Biochemist: The site on molybdopterin converting factor subunit 1 from Rhodobacterales mixes aromatic and aliphatic side chains with charges of both signs. How does a minibinder cover the greasy parts without stranding a charge?

The target is: MIEVVYFAWVRERIGEARESHETSAKTVRDLIEELKHKQERYAVAFSDLSAIRVAIDQDLVDMDSSIENAKEVAFFPPMTGGCQTHLPKVIRMWARLSHFVGSCAMMNWAA

The starting binder is: MPKIVILFLLPLLLAIEARRKGSDDYYKALDYMKKIVKKARKQSPSYVETMRMMVKELAGDDPNIKGVFN

Predicted starting complex, target first:
């Protein structure tokens, strides 16, 4: 069993934040294929992998990374790649953070 | 900004949203935040302090969210 965690619009499209999944997959890419076959909402959420980022046990990794020793895999959208539907709070937070810590990531968000 | 600090934003936003809705996702988000803090502390205490600032800015004084740093 592996824990699968979803954030942001991925979570909303899947309909749950976390699930236990029995997997025979060896890579993230193979795990995604298993998840896509569970129900149609999974296939929709994972239809464009360029819009998906992955972390294994809180380390950002590639889609070809091994999950054989993984306890937890998280899927989420790019943090620097575009605007998301729940952005008002994120925009306010990043405006305030740019005051304290710099704003390079915030500028990429606006593009 | 370090990738682990950016990653912390995801469960933080989930916890804030789930708190408003009364969803069980709140506690799942707290658990994920604790894992990130544990890993971040091993890398640099300054990452954890940035995460504390993020919590204060976005979630205020929620004792459960603040408790992820214990």

Structural biologist: All structures and outcomes here are computed, so they are plausible but untested. The binder's helix 1 lays leucines against the target's Phe7, Phe76 and Met79. Helix 2 runs past target Gln58, and helix 3 meets the target helix bearing Met93. Each mutant is made from, and compared with, the best design so far, the incumbent.

Biochemist: Does p.Leu10Glu + p.Leu13Ile weaken or strengthen association?

Structural biologist: Neither, by prediction, so the incumbent stays. In helix 1, Glu10 keeps the leucine's contacts with target Phe7 and Phe76 but loses Met79, while residue 13 trades target Val90 for His86. Neither leucine seems indispensable.

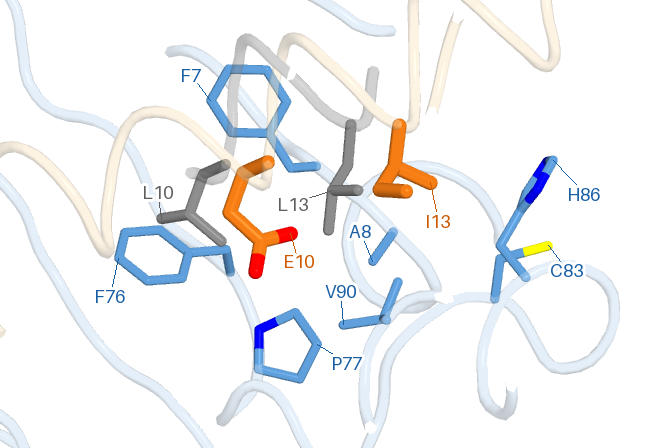
The p.Leu10Glu + p.Leu13Ile edits near target Phe7, Phe76, His86 and Val90, with old side chains gray, new ones orange and target residues blue. Only one of the repeated predictions is pictured each time, with dashes for its possible hydrogen bonds; only those that persist from model to model count as bonds in the text.

Biochemist: What should p.Asp25Leu + p.Lys39Gln do to engagement?

Structural biologist: Probably weaken it, and the mutant cannot be placed reliably. In helix 2, Asp25 lies against target Ala17, while Lys39 touches target Gln58, hydrogen-bonds to the Asp57 backbone and pairs with Asp59. Removing either charge could be responsible.

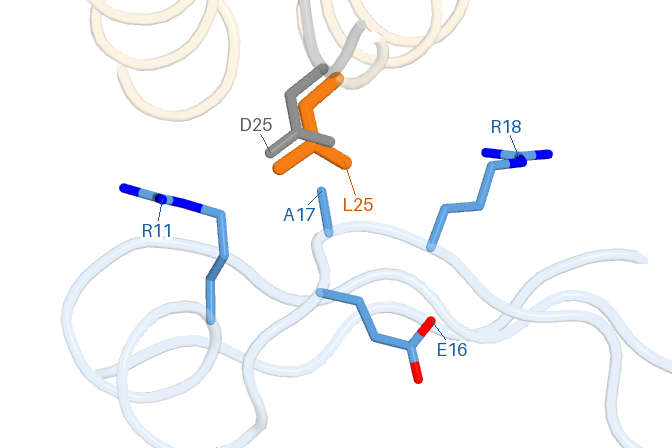
The p.Asp25Leu edit, overlaid on the earlier pose, near target Arg11, Ala17 and Arg18.

Biochemist: Does p.Lys28Asp bind more tightly than the incumbent?

Structural biologist: Yes, it is predicted to, and it becomes the incumbent. Lys28, in helix 2, only grazes target Arg18, whereas Asp28 forms a salt bridge with target Arg11. An acid presumably suits this arginine-bearing patch better than another cation. Helix 1 also adjusts, with Pro11 moving from target Phe7 to Phe76.

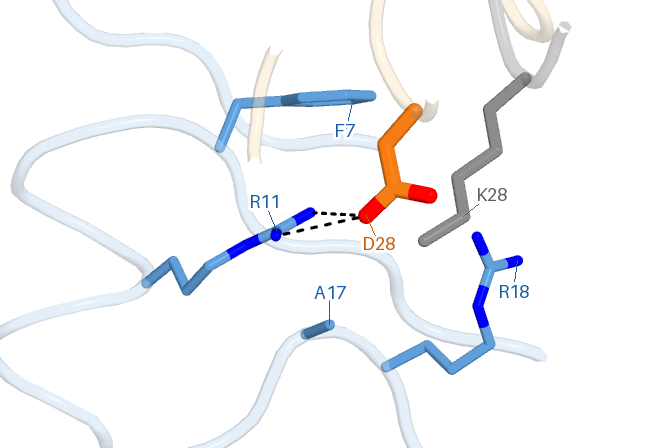
The p.Lys28Asp edit near target Arg11 and Arg18.

Biochemist: What does p.Leu58Lys do to affinity?

Structural biologist: It reduces predicted affinity and leaves the binding mode uncertain. Leu58, in helix 3, rests on target Lys89, Val90 and Met93. Lysine would bring a charge onto a largely nonpolar surface, beside another lysine, which may explain the loss.

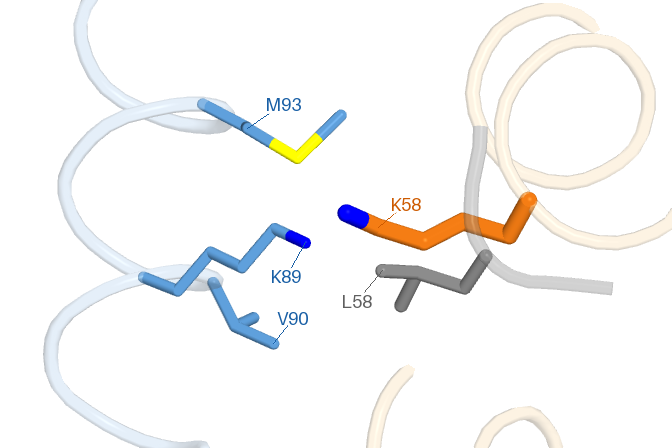
The p.Leu58Lys edit near target Lys89, Val90 and Met93.

Biochemist: Which way does binding move with p.Met53Trp + p.Leu58Ile?

Structural biologist: The prediction stays about level, so neither edit is kept. In helix 3, Met53 just brushes target Leu97, while tryptophan covers Met93, Arg96 and Leu97. Ile58 retains target Lys89 and Met93 but loses Val90, and binder Glu57 loses its salt bridge to Arg96. Gains and losses may cancel.

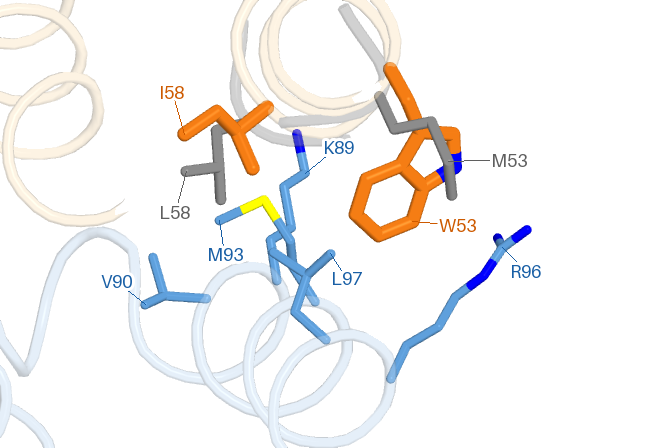
The p.Met53Trp + p.Leu58Ile edits near target Val90, Met93, Arg96 and Leu97.

Biochemist: Does p.Met53Phe weaken or strengthen association?

Structural biologist: Neither, in the model, and methionine stays. Phenylalanine reaches the same target residues as tryptophan, while binder Ile6 loses target Trp94. Extra aromatic contact here apparently brings no net benefit.

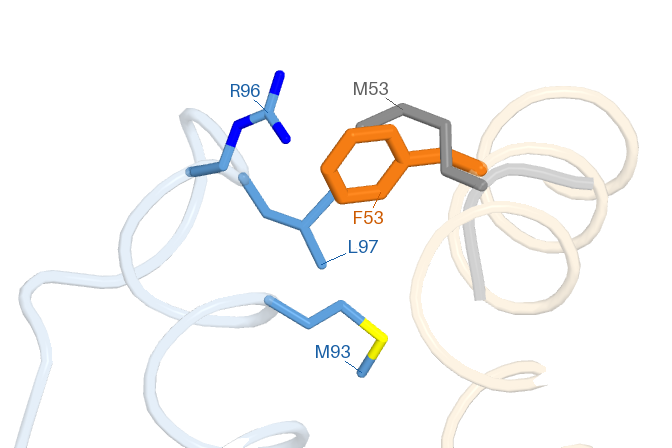
The p.Met53Phe edit near target Met93, Arg96 and Leu97.

Biochemist: What is the likely consequence of p.Tyr32Ile + p.Ile36Met?

Structural biologist: Much weaker predicted engagement, with no dependable placement. In the incumbent's helix 2, Tyr32 spans target Phe7, Gln58, Ala74 and Phe76, and Ile36 also leans on Gln58. Isoleucine probably cannot replace that broad ring, though the methionine may contribute to the loss.

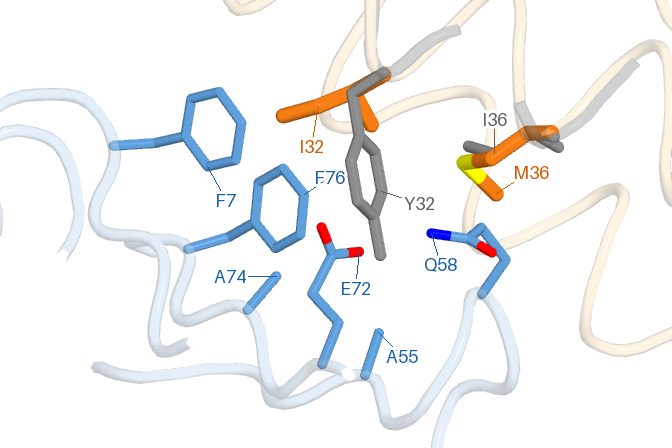
The p.Tyr32Ile + p.Ile36Met edits, overlaid on the earlier pose, near target Phe7, Gln58, Ala74 and Phe76.

Biochemist: Is p.Asp25Glu a tighter binder than the incumbent?

Structural biologist: Yes, by prediction, and it is carried forward. Asp25 by now forms a salt bridge with target Arg11. Glutamate preserves that and adds a hydrogen bond to the backbone of target Ala8. The extra methylene seems to let one carboxylate reach both partners.

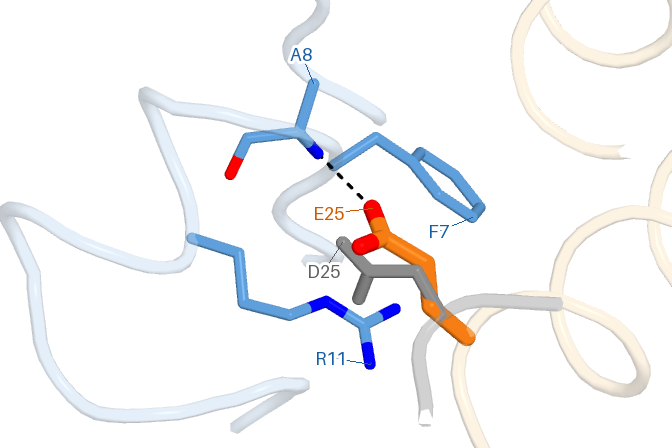
The p.Asp25Glu edit near target Phe7, Ala8 and Arg11.

Biochemist: How does p.Leu7Val + p.Leu58Ile affect affinity?

Structural biologist: Computed affinity falls, so both edits are dropped. Leu7, in helix 1, touches target Ala55, Gln58, Leu60 and Phe76, but the shorter valine reaches only Leu60. Ile58 keeps only target Met93, and the bridge from binder Glu25 to Arg11 goes. Since Ile58 was tolerated earlier alongside Trp53, I suspect the valine, but it is not tested alone.

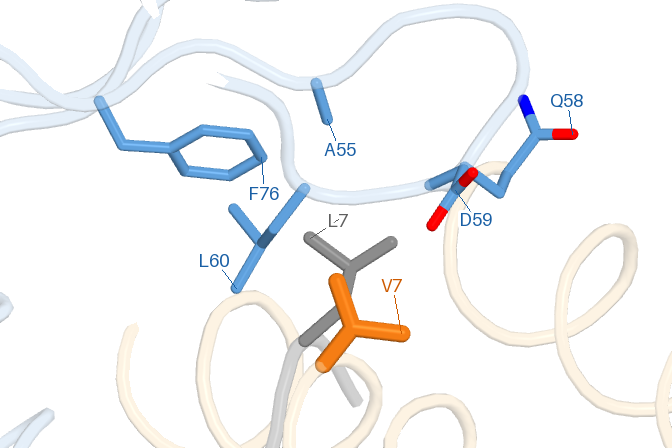
The p.Leu7Val edit near target Ala55, Gln58, Leu60 and Phe76.

Biochemist: In which direction does p.Pro11Phe + p.Glu57Asp take binding?

Structural biologist: Upward in the prediction, giving a new incumbent. Pro11 touches target Phe76, whereas Phe11 engages both Phe7 and Phe76, a natural setting for an aromatic ring. Replacing proline may also steady helix 1. In helix 3, Asp57 keeps the contact with target Met93 and the salt bridge to Arg96, adding a backbone hydrogen bond to Lys89. The credit cannot be divided.

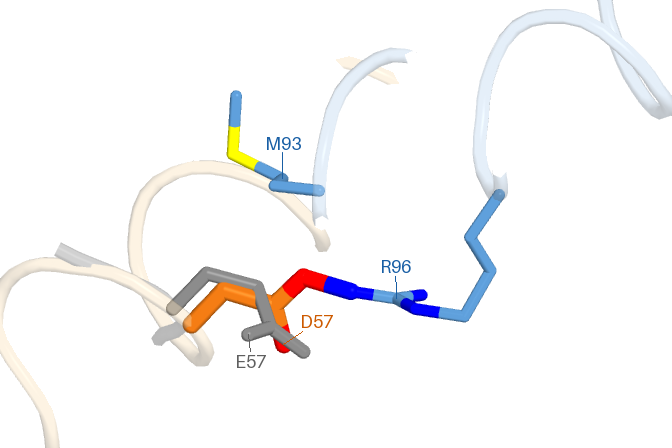
The p.Glu57Asp edit near target Met93 and Arg96.

Biochemist: Does p.Lys39Asn + p.Leu58Glu strengthen or weaken association?

Structural biologist: It is expected to weaken it, and the binder shifts position. Asn39 hydrogen-bonds to target Gln58 but gives up lysine's bond to the Asp57 backbone. Glu58 merely skims target Lys89, abandoning Val90 and Met93. Together with the earlier lysine, that suggests position 58 dislikes either charge, although Asn39 clouds the comparison.

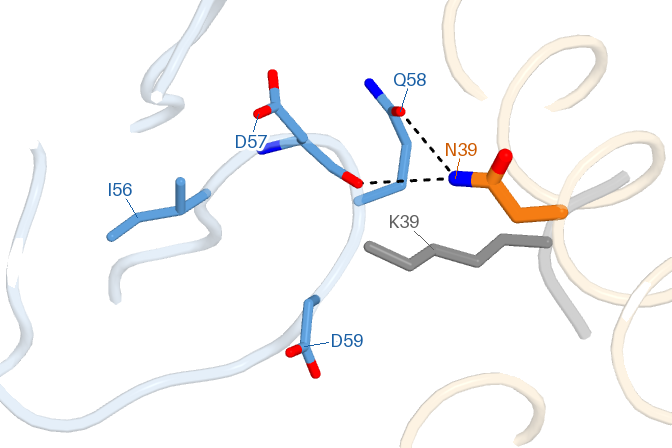
The p.Lys39Asn edit near target Asp57, Gln58 and Asp59.

Biochemist: What do you predict for p.Glu25Arg + p.Ile36Lys?

Structural biologist: Far weaker engagement is predicted, with no trustworthy pose. Glu25 lies against target Phe7 and Arg11 and bonds to the Ala8 backbone. Arginine would face a like charge and could not accept that hydrogen bond. Lys36 also puts a charge where isoleucine meets target Gln58, so both edits may hurt.

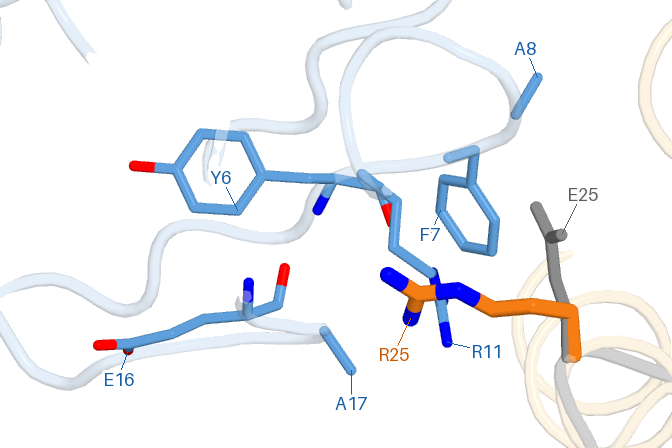
The p.Glu25Arg edit, overlaid on the earlier pose, near target Phe7, Ala8 and Arg11.

Biochemist: Does p.Gln43Glu bind more tightly?

Structural biologist: No, modelled binding is essentially unchanged, and glutamine stays. Neither side chain at this helix 2 position makes lasting contact with the target, so the new charge seemingly has no partner.

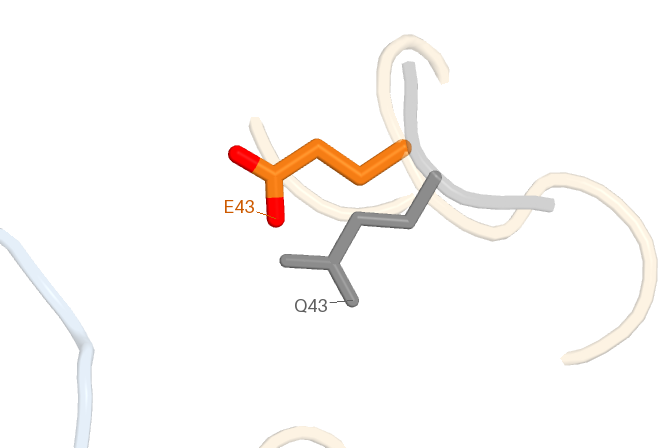
The p.Gln43Glu edit, with no target residue close enough to draw.

Biochemist: What happens to affinity with p.Met1Phe + p.Leu9Ile?

Structural biologist: It is predicted to drop, so the incumbent stands. At the binder's amino terminus, Phe1 still touches target Trp94 but lacks methionine's backbone hydrogen bond to Ser103. In helix 1, Leu9 rests on target Met93 and Trp94, while the beta-branched isoleucine finds no steady partner. Either loss could matter.

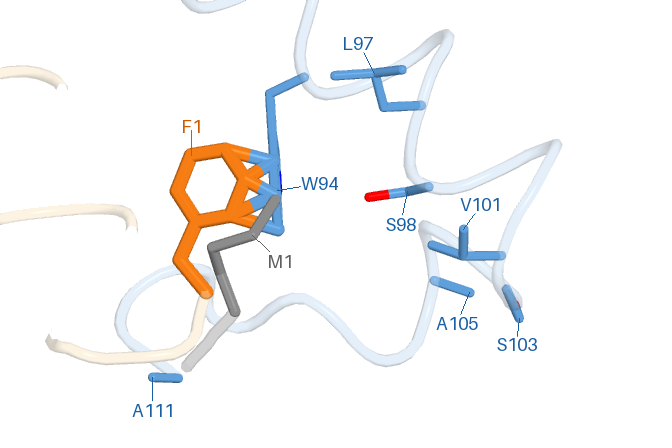
The p.Met1Phe edit near target Trp94, Leu97 and Ser103.

Biochemist: Which way does p.Leu10Ser move binding?

Structural biologist: The prediction improves, and this becomes the incumbent. Leu10 now only brushes target Phe76 and Pro78, and serine is similarly marginal against Phe76 and Met79, so its own contacts don't explain the gain. A smaller residue may let helix 1 settle: binder Leu9 and Leu13 gain target Met79, and binder Lys3 bonds to the Leu60 backbone.

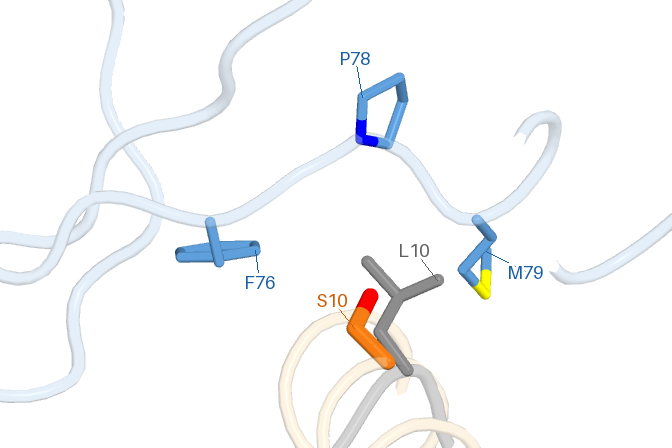
The p.Leu10Ser edit near target Phe76, Pro78 and Met79.

Biochemist: Does p.Leu13Asn + p.Ala29Leu weaken or strengthen association?

Structural biologist: It strengthens it in the model, and both edits are kept. Leu13 rests on target Met79, while asparagine only grazes Met79 and Pro88. In helix 2, Ala29 hardly reaches target Phe7, but leucine sits against the ring. The binder shifts, and its Glu25 regains the salt bridge to Arg11. Covering Phe7 is a plausible cause, though neither edit is isolated.

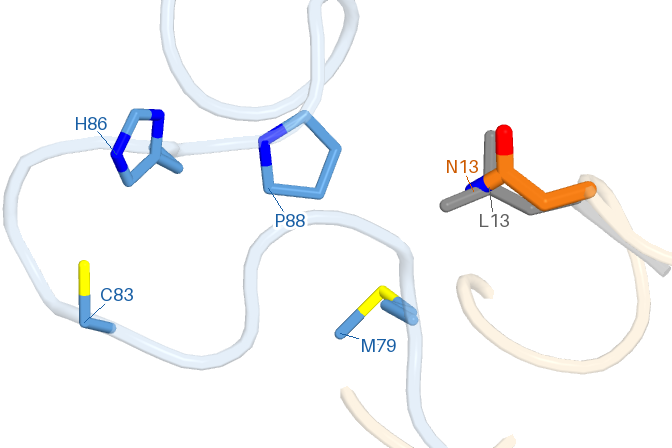
The p.Leu13Asn edit near target Met79, His86 and Pro88.

Biochemist: Which design is best overall?

Structural biologist: That last mutant, which carries p.Leu10Ser + p.Pro11Phe + p.Leu13Asn + p.Asp25Glu + p.Lys28Asp + p.Ala29Leu + p.Glu57Asp. It is predicted to bind far better than the start, with a confidently modelled interface.

Its sequence is: MPKIVILFLSFLNLAIEARRKGSDEYYDLLDYMKKIVKKARKQSPSYVETMRMMVKDLAGDDPNIKGVFN

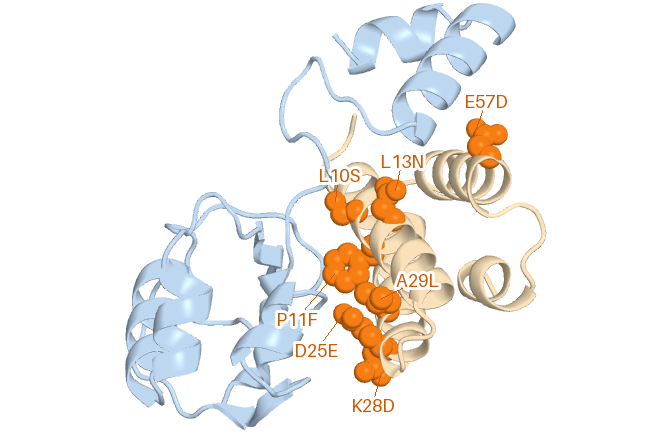
The whole final complex, with the target pale blue, the binder pale orange and side chains that differ from the start as orange spheres.

Biochemist: So what does this target want from a binder?

Structural biologist: The predictions favor nonpolar and aromatic cover around target Phe7 and Phe76, supplied by binder Leu7, Phe11, Leu29 and Tyr32. They favor acids facing target Arg11: aspartate at binder position 28, and glutamate at 25, long enough to reach the Ala8 backbone. Binder Ile36 and Lys39 hold the loop around target Gln58, Leu9 meets target Met79, and Leu58 gives target Val90 a nonpolar partner. Binder positions 10 and 13 can be polar, while an aromatic at 53 or an acid at 43 offers no evident gain.

The predictions argue against cations facing Arg11 and charge at binder position 58. They also discourage shrinking Leu7 or Tyr32, or replacing Leu9, Ile36 or Lys39, although those warnings rest on paired edits.